The target is an acetyltransferase (GNAT) family protein from Enterobacterales: MSLLTYTLLAKNHNKKDFNCGVPELNTYLQKYAGQDSRERFTKCYVAVDENNTVAGFYTLSSSAIDISGLPETMTKKLPRYPSVPAALLGRLAVDSEFAGKGIGGSLLVDAILNVSRSTTGIWALHVDAKDQAAKNFYLKYGFVAFQRKPNSLYLPITNTLLKELASFELA

The starting nanobody, numbered sequentially along its chain: QVQLQESGGGLVQPGGSLRLSCAASGSLDNLVLAGWYRQAPGKQRELVAAIFEGYKTNYADSVKGRFTISRDNAKNTVYLQMNSLKPEDTAVYYCTAADLARGNRYWGQGTQVTVSS

Modelled complex:
């Protein structure tokens, strides 16, 4: 398996045959991701091989988390704001020919690092899991379910998390 | 809960090769970060190589092109292939792995690598 580069989606990236098994996500990458990025609705990041073939992608957009949806153990440590700044991981998909090789986790770590380097304040990354397998995937990386939406999850971008990533020099 | 055990260290001549193995007592599936540190006599411990999920890697500049990290979750093992060894690679090599969900970090006891004529 070839080395993958993680970068913003560009015109020279080969996405025409991308197939993650979910037609809506295939179509998004192929038809809409470029325009959404140009219009600043999202940013689309891709994992590409040496031939610029897209093995997987994720999208980030700005968001906010209503603190009333967080557990009391978390909210006791937060400033008393009605909401906190966040980034939405709106999409994360891996091509079926690249599945089972840890690329989904690598895309997620890339997203965490990009959020941590944002020029604006972002407290957490959040996501909506479509099924239990997706939920288990996010829980493995330290995401926590919201109180009243058990399939919606968030990951605080903490100094502890960033320190672990930096100690392995994956920043 | 997880114990890490290194093996494969030893004495080797300059230009030689060694392969270090780090066996985990339990599953590596939740240990999404793994890597190798080394500590030479009188020096601070330094990162040598890191691997995330089996694909995303990072290497210290001093070992790039000579060392290769890999992992095999089916065997619960992390590897460090060391080629073109130099006397300055002489150190105790420590395996480490981390569970981001729980914030736990595990270390092996170390294995000695000596590169000498």
């Amino acid at each position: 398996m070839s080395l993958l580069t993680y970068t913003l989606l560009a015109k020279n990236h080969n996405k025409k045959d991308f197939n993650c098994g979910v037609p809506e996500l295939n179509t998004y990458l192929q038809k809409y991701a470029g325009q959404d990025s140009r219009e600043r609705f999202t940013k689309c990041y891709v994992a590409v091989d040496e031939n610029n073939t897209v093995a997987g992608f994720y999208t980030l957009s700005s968001s906010a988390i209503d603190i009333s949806g967080l557990p009391e153990t978390m909210t006791k440590k937060l400033p008393r704001y009605p909401s906190v700044p966040a980034a939405l991981l709106g999409r994360l998909a891996v091509d079926s020919e690249f599945a089972g090789k840890g690329i989904g986790g690598s895309l997620l770590v890339d997203a965490i690092l990009n959020v941590s380097r944002s020029t604006t304040g972002i407290w957490a990354l959040h996501v909506d899991a479509k099924d239990q397998a997706a939920k288990n995937f996010y829980l493995k990386y330290g995401f926590v379910a919201f109180q009243r939406k058990p399939n919606s999850l968030y990951l605080p971008i903490t100094n502890t998390l960033l320190k672990e990533l930096a100690s392995f020099e994956l920043a | 809960q997880v114990q890490l055990q290194e093996s494969g260290g030893g004495l080797v001549q300059p230009g030689g090769s060694l392969r270090l193995s780090c066996a985990a007592s339990g599953s590596l599936d939740n240990l999404v970060l793994a890597g190798w540190y080394r500590q030479a006599p009188g020096k601070q411990r330094e990162l040598v190589a890191a691997i995330f999920e089996g694909y995303k890697t990072n290497y210290a500049d001093s070992v790039k092109g000579r060392f290769t990290i890999s992992r095999d979750n089916a065997k619960n093992t992390v590897y460090l292939q060391m080629n073109s060894l130099k006397p300055e690679d002489t150190a105790v090599y420590y395996c480490t792995a981390a569970d981001l969900a729980r914030g736990n970090r595990y270390w092996g006891q170390g294995t000695q690598v000596t590169v000498s004529s």

All structures and changes in binding described here are computational predictions, not measurements.

With A34P in CDR1 and F52V in CDR2, predicted affinity falls relative to the starting design, which remains the reference. F52 lies against the target's G105, S106, V109, Y141 and L170, whereas valine reaches only F168. P34 loses alanine's faint contact with that same target ring. Reduced nonpolar coverage is a plausible cause, though either swap could be responsible.

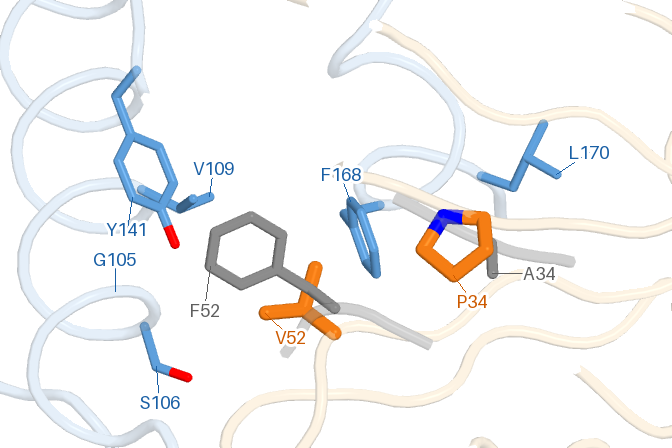
F52V, made with A34P, near target V109, Y141 and F168, with old side chains gray, new ones orange and target residues blue. These views use one predicted model apiece and draw its polar contacts as dashes; the description keeps to bonds found in a majority of the models.

L100D in CDR3 makes the modelled interaction much weaker and is dropped. Leucine rests on the target's L161, while the aspartate variant has no reliable pose. A carboxylate is probably a poor match for a greasy patch close to the target's acidic E164.

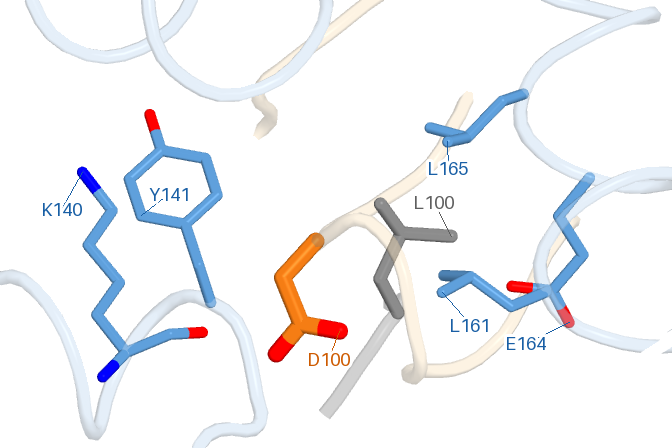
L100D with target Y141, L161 and E164.

Pairing Y55L in CDR2 with A98G in CDR3 leaves predicted affinity about the same, so the reference stands. Y55 touches the target's M1, K101 and G102; leucine keeps K101 and adds I103. G98 gives up alanine's contact with target F168. Both changes seem tolerable, unless their effects cancel.

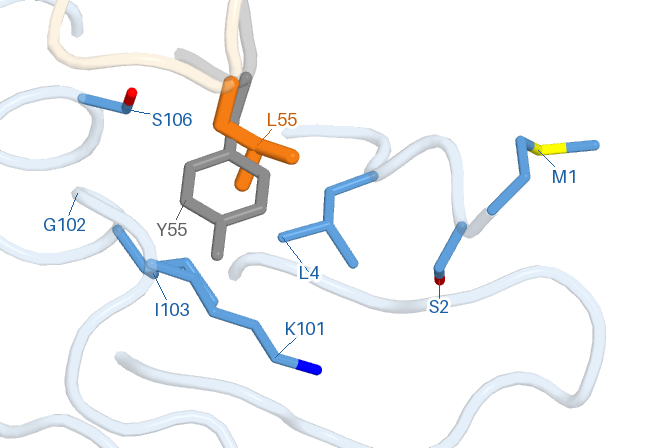
Y55L with target M1, K101 and I103.

Y55E with T96W is predicted to destabilize the complex, and neither is kept. E55 trades tyrosine's packing for a hydrogen bond to target S106. In CDR3, the bulky W96 meets target E164 instead of F168. The nanobody's framework also loses its hold, Y37 on the backbone of S167 and L47 on F168 and E169, which suggests that the new bond cannot repay the wider disruption.

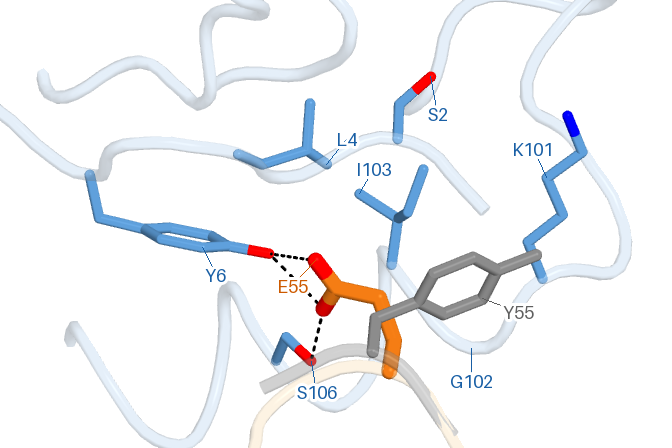
Y55E with target K101, G102 and S106.

Predicted affinity falls sharply for V32P with G35S, both in CDR1, and the reference is unchanged. V32 sits against the target's K140 and Y141, and G35 just grazes F168. The variant cannot be placed reliably. Proline may distort the loop, or serine may crowd a tight space.

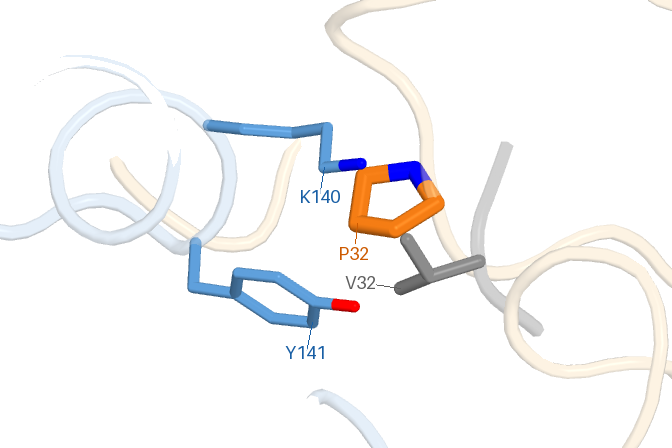
V32P with target K140 and Y141.

The modelled interaction holds roughly steady with Y55F and A98T, which are not carried forward. F55 retains the target's M1 and K101, so tyrosine's hydroxyl appears dispensable at this stage. T98 exchanges contact with target F168 for a hydrogen bond to E164, while the nanobody's N58 loses its bond to the backbone of E169. The gains and losses may balance.

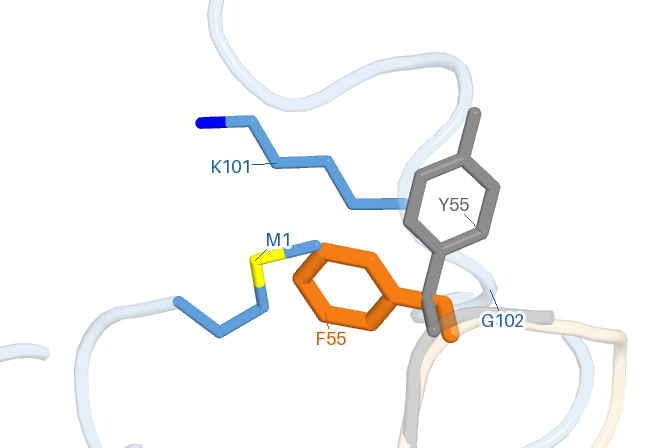
Y55F with target M1, K101 and G102, the old binder laid onto the new pose.

E53G in CDR2 is predicted to stabilize the complex greatly, and this variant becomes the reference. The glutamate forms a salt bridge with the target's K140 and a hydrogen bond to Y141, and lies against G102. Glycine only brushes G102, G105, S106, V109 and Y141. Lost contacts do not explain a gain, but removing the side chain may let the loop settle closer to the target helix and avoid the cost of stripping water from a charge.

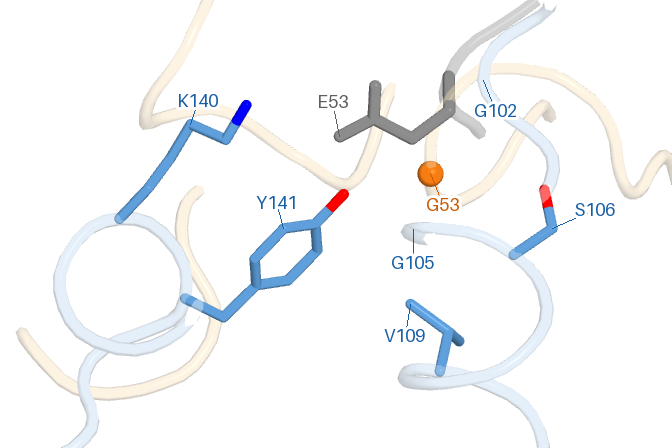
E53G with target G102, S106, K140 and Y141.

With R102E and R105Q in CDR3, predicted affinity rises steeply, and both swaps join the reference. R102 skims the target's L139, K140 and G142, and E102 has no lasting partner. Q105 preserves arginine's hydrogen bond to target S167 and its contact with F168, but gives up the salt bridge to E164. That target residue now bonds to the backbone of the nanobody's N104. A better-seated loop or a lower positive charge could account for the gain, and neither swap can be credited alone.

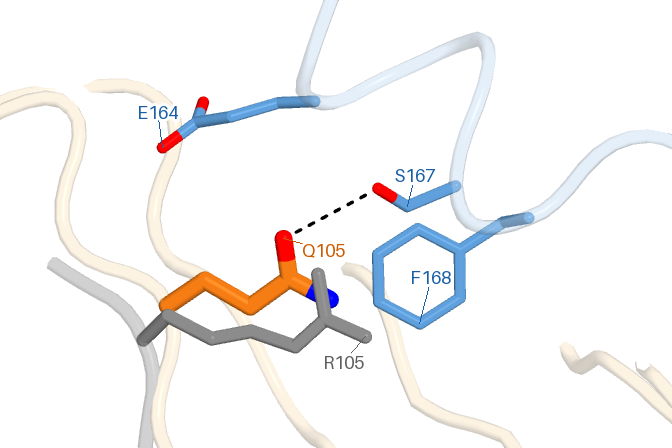
R105Q with target E164, S167 and F168.

V32I makes the modelled interaction far weaker and is discarded. Isoleucine keeps valine's contact with target Y141 and also reaches V109, so the contacts alone do not explain the loss. The longer branched side chain may be hard to accommodate here.

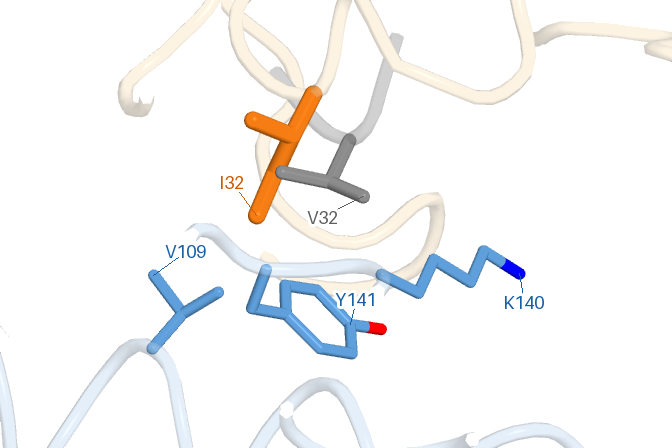
V32I with target V109, K140 and Y141.

Combining N30D in CDR1 with F52P is predicted to destabilize the complex, so the reference stays. Position 30 is marginal to target K140 either way. F52 now covers the target's V109, L113 and F168, and its backbone bonds to S106; proline makes only glancing contact with S106 and V109. The nanobody's Y55 also lets go of target M1 and S2. As with valine, losing the aromatic ring is a likely cost.

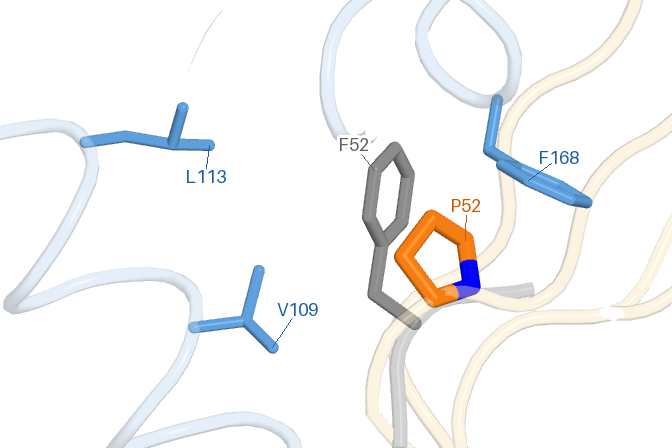
F52P with target V109, L113 and F168.

For L33G in CDR1 with A50K in CDR2, predicted affinity falls a long way, and both are set aside. L33 contacts the target's V109 and F168, and A50 also meets F168. No dependable pose emerges for the variant. Removing a leucine and pushing a long, charged side chain toward this nonpolar surface could each be damaging.

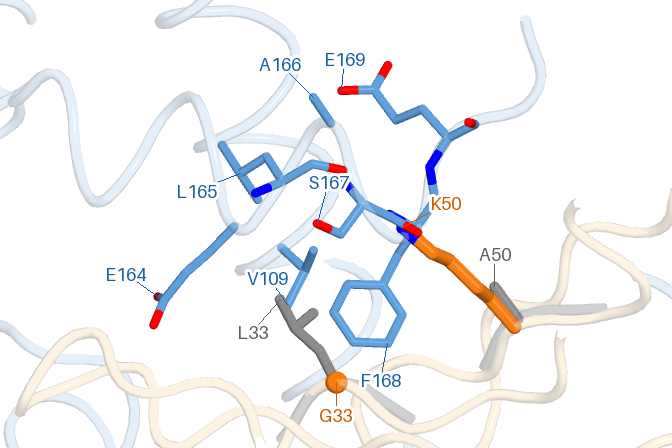
A50K and L33G near target V109 and F168, the variant laid onto the earlier design's pose.

Q105N leaves the modelled interaction much weaker, and glutamine is retained. Asparagine, shorter by a methylene, bonds to target E164 instead of reaching S167 and F168. The nanobody's N104 loses its backbone bond to E164 as well. Since arginine and glutamine both span the gap, length seems to matter alongside polarity.

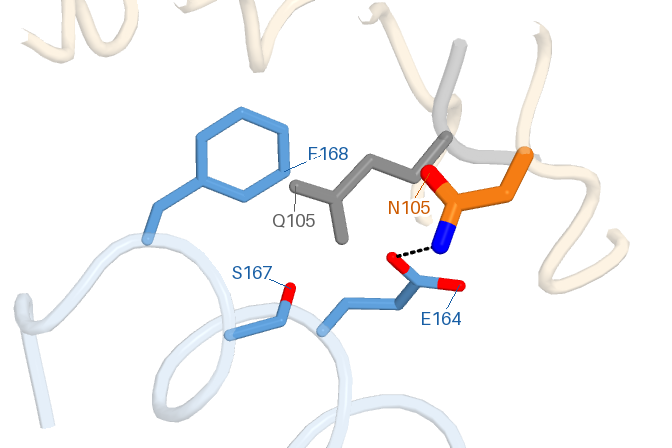
Q105N with target E164, S167 and F168.

G35N with G103D in CDR3 is predicted to destabilize the complex severely, leaving the reference in place. Both glycines lie at the fringe of contact, G35 by target F168 and G103 by T160 and E164. N35 bonds to target E164, and D103 to T158 and T160, but the nanobody adopts a different pose. The added side chains may not fit the previous arrangement.

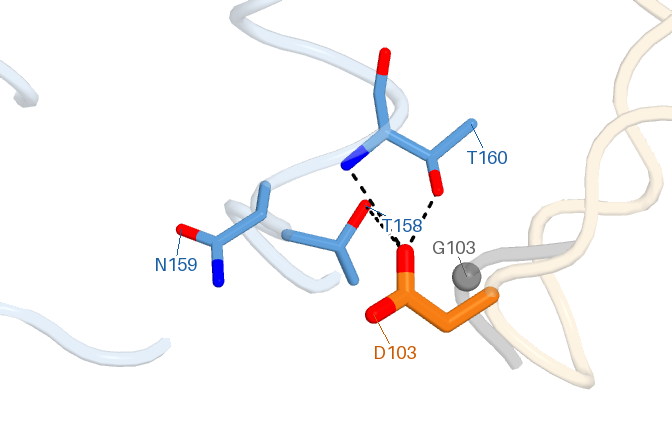
G103D with target T158, N159 and T160, the old binder laid onto the new pose.

Predicted affinity rises with V32N and F52Y, and the pair enters the reference. N32 stays against target Y141 and adds a hydrogen bond to the backbone of K140. Y52 no longer touches target L113, but keeps V109, F168 and the backbone bond to S106, and gains a bond to the backbone of F168. Each swap adds a polar group that finds a partner at little change in size, though their separate contributions are unknown.

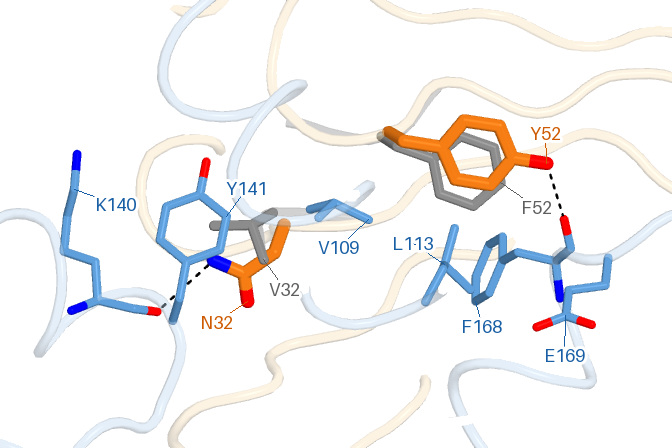
F52Y and V32N with target V109, K140, Y141 and F168.

With L100Y, the modelled interaction gets far weaker, so leucine stays. L100 nestles among the target's Y141, L161 and E164. Tyrosine keeps L161 but extends toward V109 and I112. Meanwhile the nanobody's N32 and G54 lose their bonds to the backbones of target K140 and G102, and its L33 leaves V109. The larger ring probably wedges its neighbours out of place.

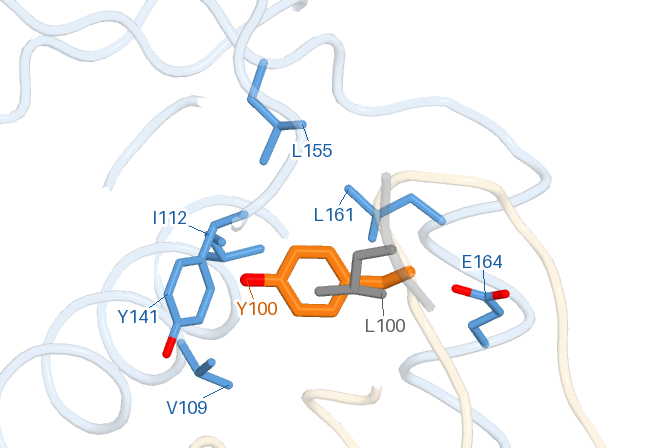
L100Y with target V109, I112, Y141 and L161.

The best design carries V32N, F52Y, E53G, R102E and R105Q. Its interface is modelled with confidence, and its predicted affinity is far above that of the start: QVQLQESGGGLVQPGGSLRLSCAASGSLDNLNLAGWYRQAPGKQRELVAAIYGGYKTNYADSVKGRFTISRDNAKNTVYLQMNSLKPEDTAVYYCTAADLAEGNQYWGQGTQVTVSS

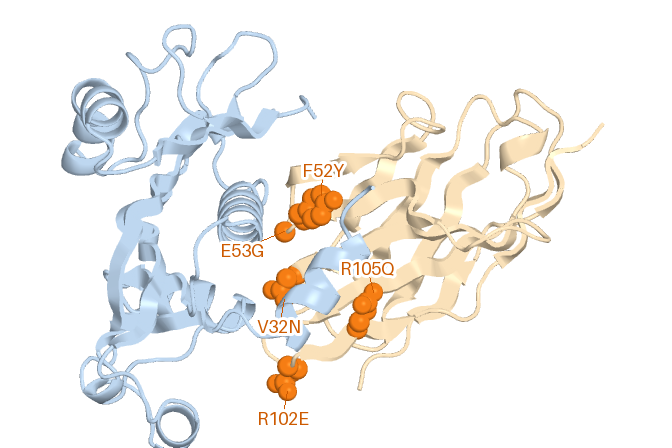
The final complex, with the target pale blue, the binder pale orange and side chains that differ from the start as orange spheres.

The predictions favor a binder that surrounds the target's F168 and covers V109. Nanobody L33, L47, A50, T96 and A98 supply close packing, together with an aromatic ring at 52, while leucine at 100 suits the patch around target L161. Glycine is favored at 53, with neighbouring G54, Y55 and K56 engaging the target's G102, S106 and D110. Position 55 appears to accept other sizeable nonpolar side chains, and 98 other small ones.

Around this core, the modelled complex favors neutral hydrogen bonds: nanobody N32 to the backbone of K140, Y52 to that of F168, and Y37 and Q105 to S167. Q105 is supported in combination with E102. The predictions argue against charge or extra bulk at 100, isoleucine at 32, a shorter amide at 105, and restoring the salt-bridging glutamate at 53. Less certainly, because these swaps come in pairs, they disfavor prolines at 32, 34 and 52, losing L33, glutamate at 55, and larger side chains at 35, 50, 96 and 103.